Side-chain chemistry of a minibinder against a Desulfurococcaceae cell division protein

The site on this cell division protein from Desulfurococcaceae mixes hydrocarbon with charge. Aliphatic and aromatic side chains lie along its helices, among many arginines and a few acidic residues. A binder has to cover the nonpolar surface without stripping water from polar groups that it cannot pair.

The target sequence is: MFKRNDPLRKAFETLYTVRLFRDRVSRLYNRLDERKNELRARMLLLESRGESYLAKRYAEETVKLEGLLKNLATIQLVLDKVDIALQHAIVIREFNTLVLELKPLIEDLSKLPLIKNVPEMGLLLADLEESVRELAELQTSPPSITYSAPSTSEVKAVLEEAREALKKRLEPTT

The starting design is a helical minibinder of 63 residues: MSPAQRARFDAVDRALAENFAETDEFVRTRPQFSPEDRKREYDRLFEVFEDLVDQRLAILAEN

In silico complex, binder last:
Amino acid sequence: MFKRNDPLRKAFETLYTVRLFRDRVSRLYNRLDERKNELRARMLLLESRGESYLAKRYAEETVKLEGLLKNLATIQLVLDKVDIALQHAIVIREFNTLVLELKPLIEDLSKLPLIKNVPEMGLLLADLEESVRELAELQTSPPSITYSAPSTSEVKAVLEEAREALKKRLEPTT
Amino acid sequence: MSPAQRARFDAVDRALAENFAETDEFVRTRPQFSPEDRKREYDRLFEVFEDLVDQRLAILAEN
Repeated sequence: MFKRNDPLRKAFETLYTVRLFRDRVSRLYNRLDERKNELRARMLLLESRGESYLAKRYAEETVKLEGLLKNLATIQLVLDKVDIALQHAIVIREFNTLVLELKPLIEDLSKLPLIKNVPEMGLLLADLEESVRELAELQTSPPSITYSAPSTSEVKAVLEEAREALKKRLEPTT
Repeated sequence: MSPAQRARFDAVDRALAENFAETDEFVRTRPQFSPEDRKREYDRLFEVFEDLVDQRLAILAEN
């Protein structure tokens, strides 16, 4: 019989889910960055030939890609911080702080245009949300009662850094 | 923590960091595995991970 209700197994599954999401974001980032560099090269060639109107069209598309790349970089930073926080929570076997800090972070991630408008990213975030919710449902034991306050504050501090970075991407430009 | 406990703790922490790095590499190469090999490798990585976390907690409990 498998122990699928073990909090440690669920925490490992959650870490694995974060890493799958991060890998997918990284692959998309690299593909779009290559596309951006191609458009920039075409823009510069057209400008050198006096084709300023066409060069402007390529420049406009390049700017759109730069915006997408900034969103992807922010998502990647957030996932890196979640990974670090998960590792800390796992080694001390204290998940309450992690779950409390992750819920609003996941909600804020869902507000990014890339998450709203790209189905694959929405599905990856939903998988992470479900994994975190299941971890929260399994958190019952106090075996980490010997953990120190610094270990818990490290989880909170790392996730606060992620929230700050994400808020900058969600700020109105007015 | 005694010097002997510190040395054992640091060794477990290094092994745990290696397990995390190996898991990250597995994610990057995952498409190259069959579904059966993915499950086998995931289970292997988890078993090592679980043992290391248990060792770490046991050392901390000795105080």

All structures and effects on binding described here are computed, and none has been measured. Each variant makes one substitution in the reference, meaning the best design so far, and is compared with it.

1. Phe49Leu, in the binder's second helix, is predicted to be harmful. The substitution trades an aromatic ring for a smaller, branched side chain. Neither the starting design nor this variant can be placed reliably on the target, so contacts cannot explain the result. The starting design remains the reference.

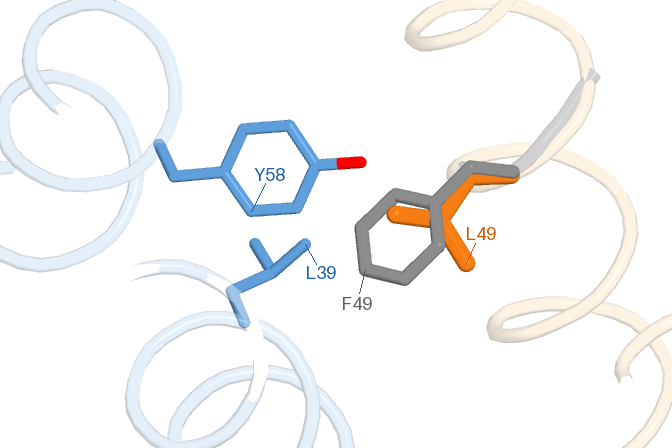
Phe49Leu is shown with the old binder laid onto the new pose, the old side chain in gray, the new one in orange, and target Leu39 and Tyr58 in blue. Here and below, any dashes link polar atoms that lie close in one sampled model; the description keeps to bonds found in a majority of the models.

2. With Pro31Glu, in the first helix, computed binding goes down. A rigid ring gives way to a flexible, negatively charged side chain, but the binder's position is uncertain both before and after, and no partner can be assigned to either residue. The substitution is not kept.

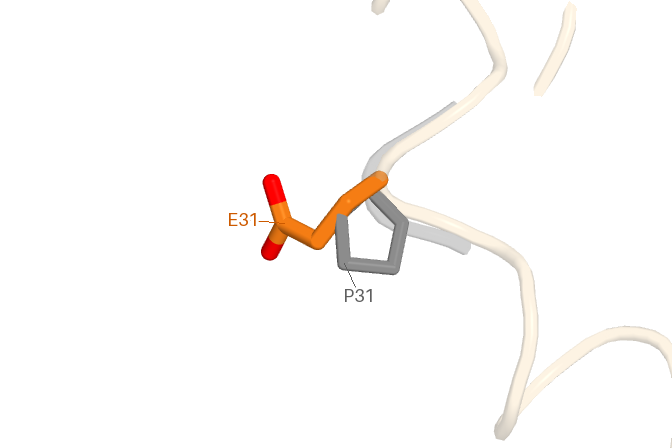
Pro31Glu is shown with the old binder laid onto the new pose and no target residue near enough to draw.

3. Phe26His, also in the first helix, gives a predicted gain. The binder now takes up a defined pose, in which His26 lies against target Tyr16 and forms a hydrogen bond with it. Histidine keeps a flat ring for packing and adds nitrogens that can donate or accept a hydrogen bond. That directional interaction, unavailable to phenylalanine, plausibly helps select one orientation. This variant becomes the reference.

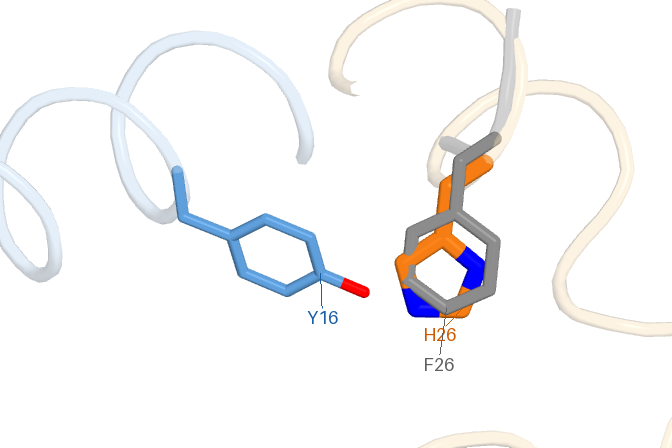
Phe26His is shown beside target Tyr16.

4. Asp24Leu is computed to be strongly unfavorable. In the reference, this first-helix aspartate rests against target Arg19 and forms a salt bridge with target Arg22. Leucine is similarly branched but uncharged, and the variant has no dependable pose. The likely cost is the loss of a carboxylate beside a positive part of the target, and Asp24 stays.

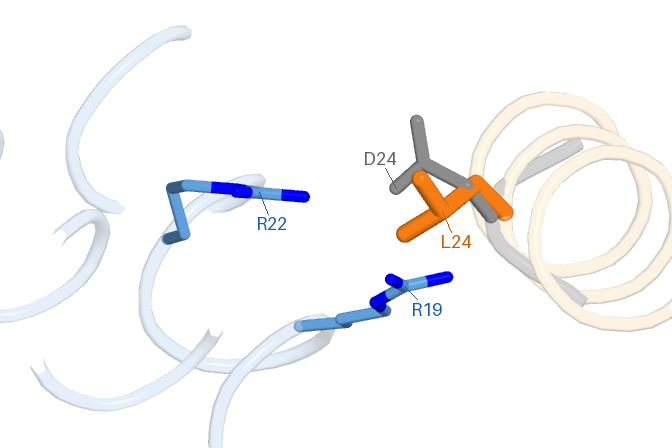
Asp24Leu is laid onto the earlier design's pose, next to target Arg19 and Arg22.

5. Val27Pro brings a large predicted loss. Val27 sits on the first helix, nestled among target Tyr16, Arg19, Leu20 and Asp23, and with proline the binder's placement becomes uncertain. Proline lacks the amide hydrogen that a helix uses for backbone hydrogen bonding, so it may distort this segment as well as remove valine's fit. The reference is unchanged.

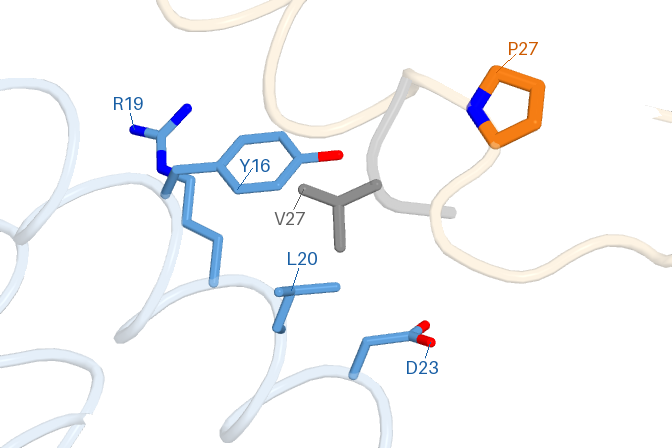
Val27Pro is laid onto the earlier design's pose, among target Tyr16, Arg19, Leu20 and Asp23.

6. Computed binding goes down with Val53Phe, in the second helix. The valine touches target Leu8, whereas the variant yields no trustworthy arrangement of the two chains. Both side chains are hydrophobic, which suggests that the ring is too large or poorly shaped for the space. Valine is retained.

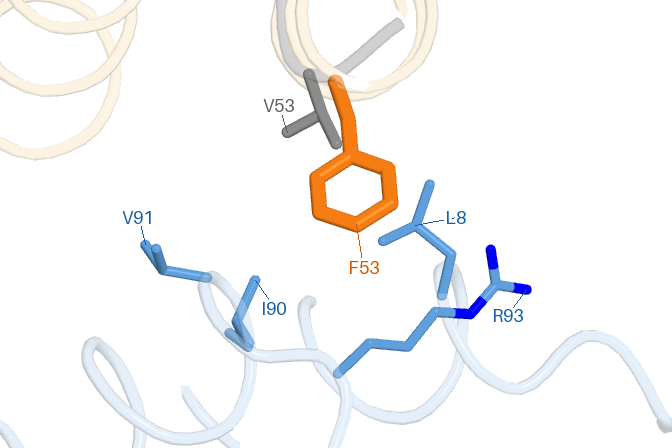
Val53Phe is shown with target Leu8, Ile90, Val91 and Arg93.

7. Glu50Trp is predicted to be harmful. On the second helix, Glu50 leans on target Leu8 but also lies near the negative charge of target Asp6. Tryptophan removes that possible repulsion and offers more nonpolar surface, yet the pose is no longer well defined. Either its bulk or the missing charge could be responsible, and it is set aside.

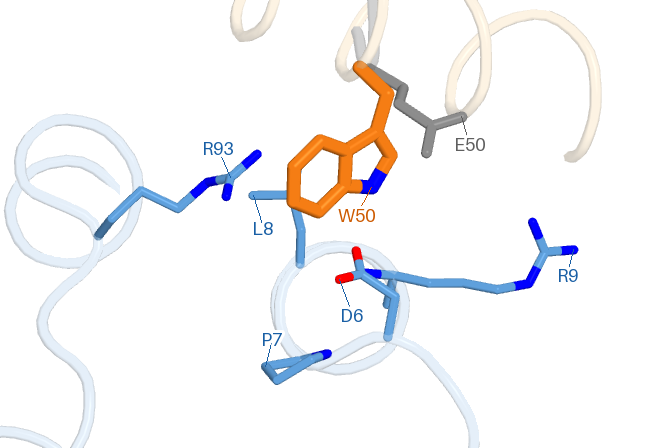
Glu50Trp is laid onto the earlier design's pose, with target Asp6, Pro7, Leu8, Arg9 and Arg93.

8. Glu50Ile also gives a predicted loss. Isoleucine could in principle take over the contact with target Leu8, but again the binder cannot be placed with confidence. Since hydrophobic residues of quite different sizes both fare worse, bulk alone is an unlikely explanation. Glutamate's charge or polarity seems to be worth keeping despite target Asp6, and the reference stands.

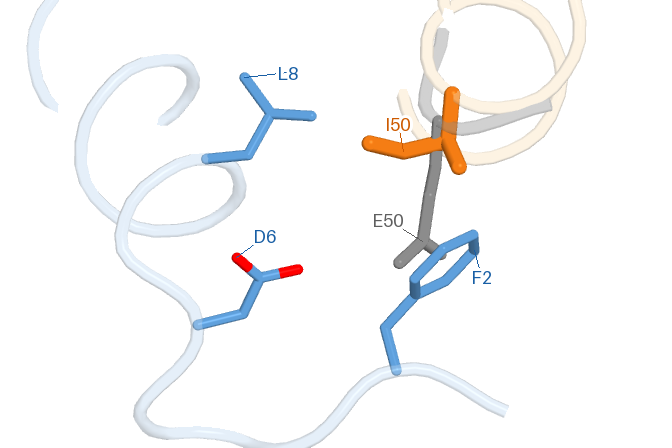
Glu50Ile is shown with target Phe2, Asp6 and Leu8.

9. With Arg56Leu, computed binding goes down sharply. This second-helix arginine lies against target Val91 and donates a hydrogen bond to its backbone. Leucine is shorter and its side chain cannot make that bond, and the variant has no settled pose. Arginine's reach and polar tip may both matter, although this substitution cannot separate them. Arg56 is kept.

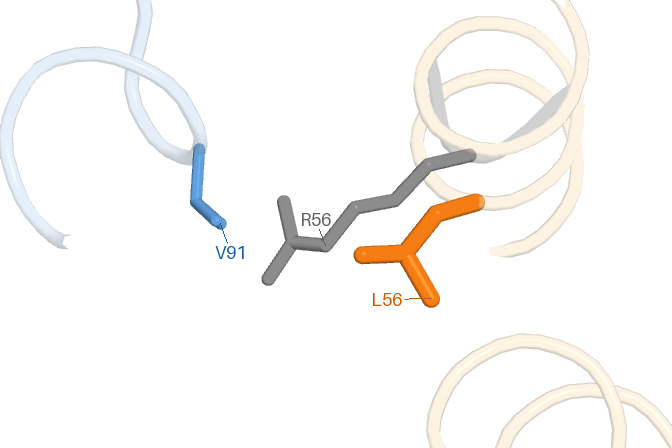
Arg56Leu is shown beside target Val91.

10. Pro31Glu, now made with His26 in place, is computed to be strongly favorable. Pro31 has no persistent contact with the target, while Glu31 forms salt bridges with target Arg24 and Arg27. Binder Arg30 also comes near target Arg24, a potential repulsion that the new pairing apparently outweighs. The same substitution was a predicted loss in variant 2, so the carboxylate probably helps only once the first helix is positioned to present it. The new reference carries His26 and Glu31.

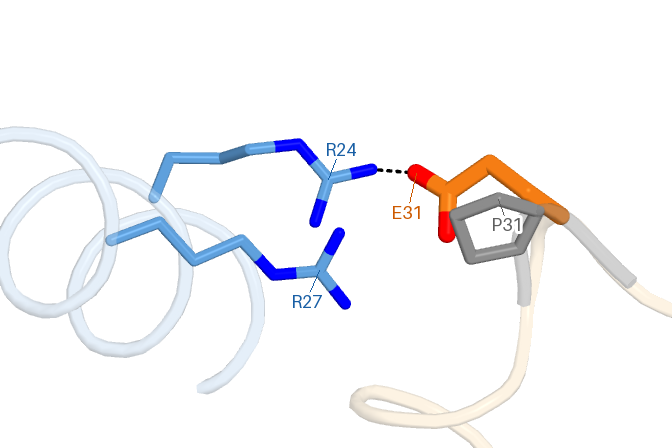
Pro31Glu is shown with target Arg24 and Arg27.

11. Phe49Leu, made in this new background, is predicted to be helpful. Phe49 contacts target Leu8, Phe12 and Ile90; leucine keeps Phe12 and Ile90 and lets go of Leu8. Elsewhere, binder Leu16 and Phe20 come to rest on target Val91, and binder Asp43 gains a salt bridge with target Arg9. In exchange, binder Val53 leaves target Leu8, and binder Arg56 loses its hydrogen bond to the Val91 backbone, so that bond appears dispensable here. The smaller side chain may let the helices seat better, a benefit not seen in variant 1, where the pose was undefined. Leu49 joins the reference.

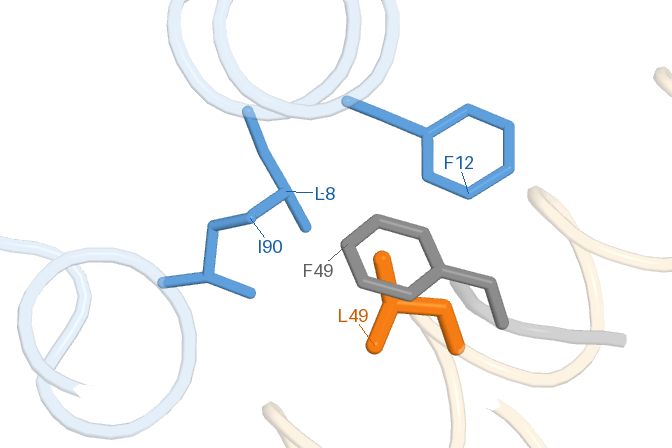
Phe49Leu is shown with target Leu8, Phe12 and Ile90.

12. Tyr42Phe leaves computed binding about level. Tyr42, on the second helix, lies against target Phe12 and Tyr16, and phenylalanine touches these along with Arg9 and Glu13. Binder Arg30 gains contact with target Leu20, as does binder Leu45 with target Phe12. However, binder Lys39 approaches the like charge of target Arg9, and binder His26 loses its hydrogen bond to target Tyr16. The extra packing and the polar costs may cancel, and the reference keeps tyrosine.

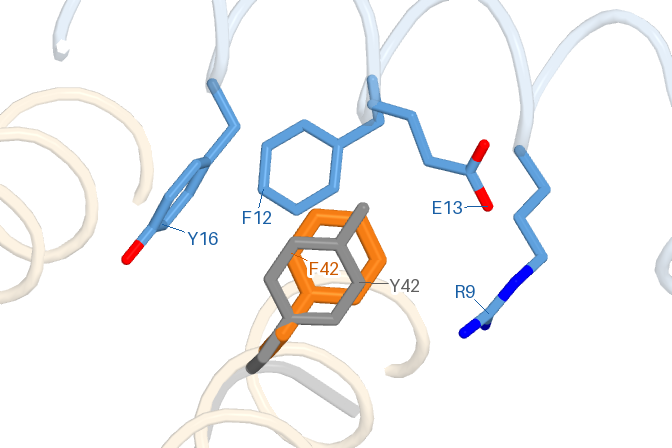
Tyr42Phe is shown with target Arg9, Phe12, Glu13 and Tyr16.

13. Asp24Glu is predicted to be harmless, with no clear gain. Glutamate reproduces both the contact with target Arg19 and the salt bridge with target Arg22. Set beside the large predicted loss with leucine, this suggests that negative charge matters more here than side-chain length. Asp24 remains in the reference.

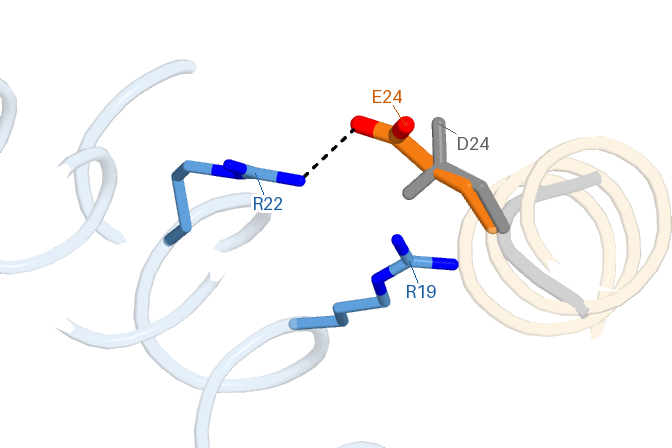
Asp24Glu is shown with target Arg19 and Arg22.

14. Leu57Gln, late in the second helix, is computed to be roughly neutral. Glutamine rests against target Arg93 as leucine does, while binder Val53 loses contact with target Val91. The contact with arginine does not seem to require a fully hydrophobic partner. The substitution is not carried forward.

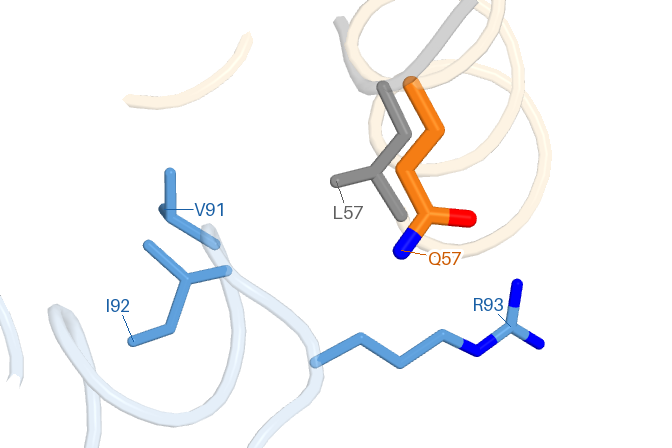
Leu57Gln is shown with target Val91, Ile92 and Arg93.

15. Leu57Glu produces no clear predicted gain or loss. Glutamate keeps the contact with target Arg93 and adds a salt bridge to it, while binder Val53 moves off target Ile90. An ion pair with a loop residue may do little more than repay the cost of displacing water, or the lost packing may offset it. Leu57 stays.

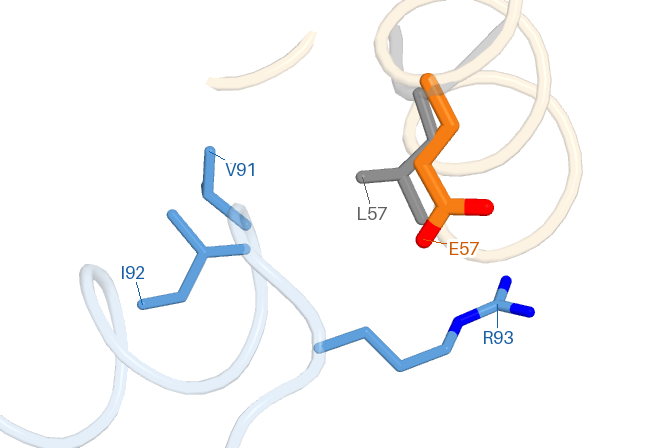
Leu57Glu is shown with target Val91, Ile92 and Arg93.

16. With Phe46Tyr, computed binding is essentially unchanged. Either ring at this second-helix position sits against target Leu8, Arg9 and Phe12. Tyrosine adds hydrogen bonds to target Asp6 and the backbone of Arg9, while binder Lys39 moves close to that arginine's positive charge. The shared ring packing is probably what counts, with the new bonds largely replacing ones to water. The reference retains Phe46.

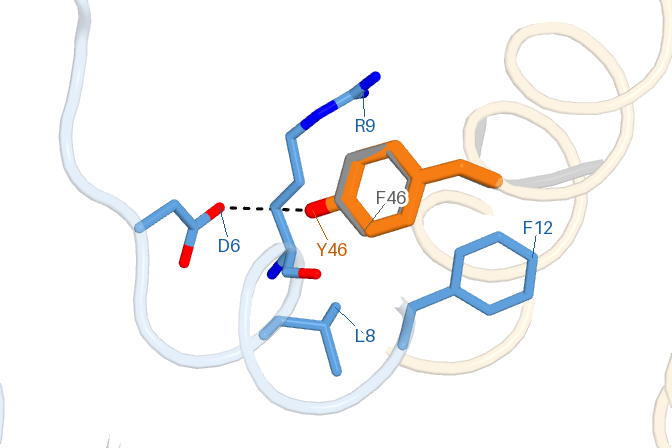
Phe46Tyr is shown with target Asp6, Leu8, Arg9 and Phe12.

17. His26Phe, which restores the starting residue, is predicted to be very harmful. Histidine's packing and hydrogen bond with target Tyr16 disappear, and phenylalanine finds no lasting contact of its own. The pose shifts, taking binder Val53 off target Val91 and binder Arg30 away from target Arg24. Even with Glu31 and Leu49 present, histidine appears to hold the binder in register, and it is kept.

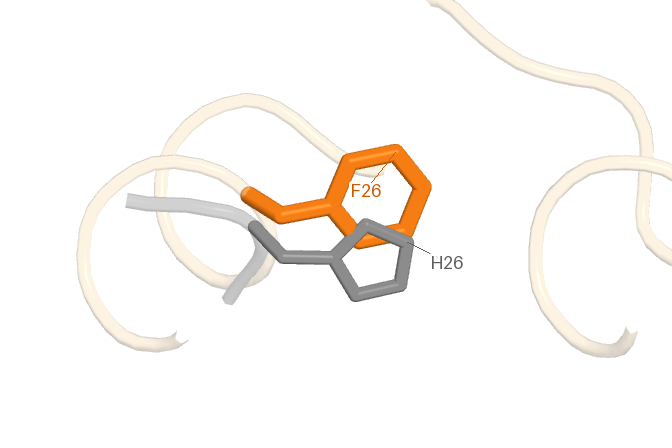
His26Phe is shown with the old binder laid onto the new pose and no target residue close enough to draw.

The best design is variant 11, which carries Phe26His, Pro31Glu and Phe49Leu. It shows a large predicted gain over the start, and its interface is modelled with confidence.

Its sequence is: MSPAQRARFDAVDRALAENFAETDEHVRTREQFSPEDRKREYDRLFEVLEDLVDQRLAILAEN

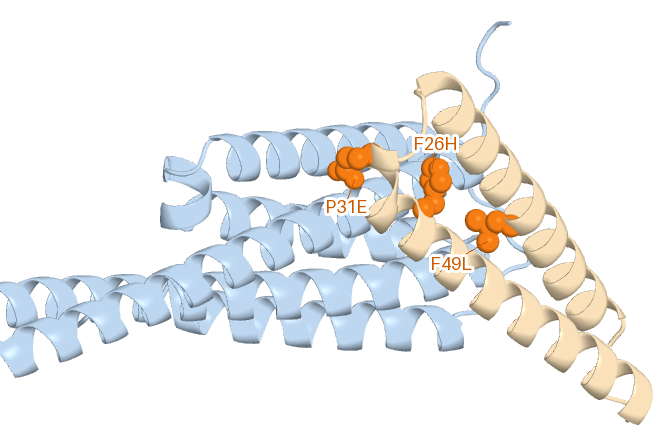
The whole final complex is shown with the target in pale blue, the binder in pale orange, and the side chains that differ from the start as orange spheres.

On the binder's first helix, the predictions favor a polar ring and well-placed acids. Histidine at position 26 pairs with target Tyr16, and the compact Val27 fits among target Tyr16, Arg19 and Leu20. Either aspartate or glutamate at position 24 meets target Arg22, while glutamate at position 31 reaches target Arg24 and Arg27.

On the second helix, they favor nonpolar side chains of suitable size: aromatic rings at positions 42 and 46 around target Phe12, leucine at 49 against target Phe12 and Ile90, and valine at 53 beside target Ile90 and Val91. Arginine is preferred to leucine at 56, and glutamate to tryptophan or isoleucine at 50. In the final model, binder Glu50 and Asp54 pair with target Arg93, binder Asp43 pairs with target Arg9, and binder Leu16 and Phe20 cover target Val91, though of these only Glu50 is tested by substitution. Position 57 accepts leucine, glutamine or glutamate about equally.

The predictions argue against hydrophobic replacements for the charged residues at 24, 50 and 56, against proline at 27, and against phenylalanine at 26 or 53. Extra hydrogen bonds at 46 or a salt bridge at 57 bring no clear computed benefit. They also favor judging each substitution in its context, since Glu31 and Leu49 are predicted losses in the starting design and predicted gains in later references that already have a defined pose.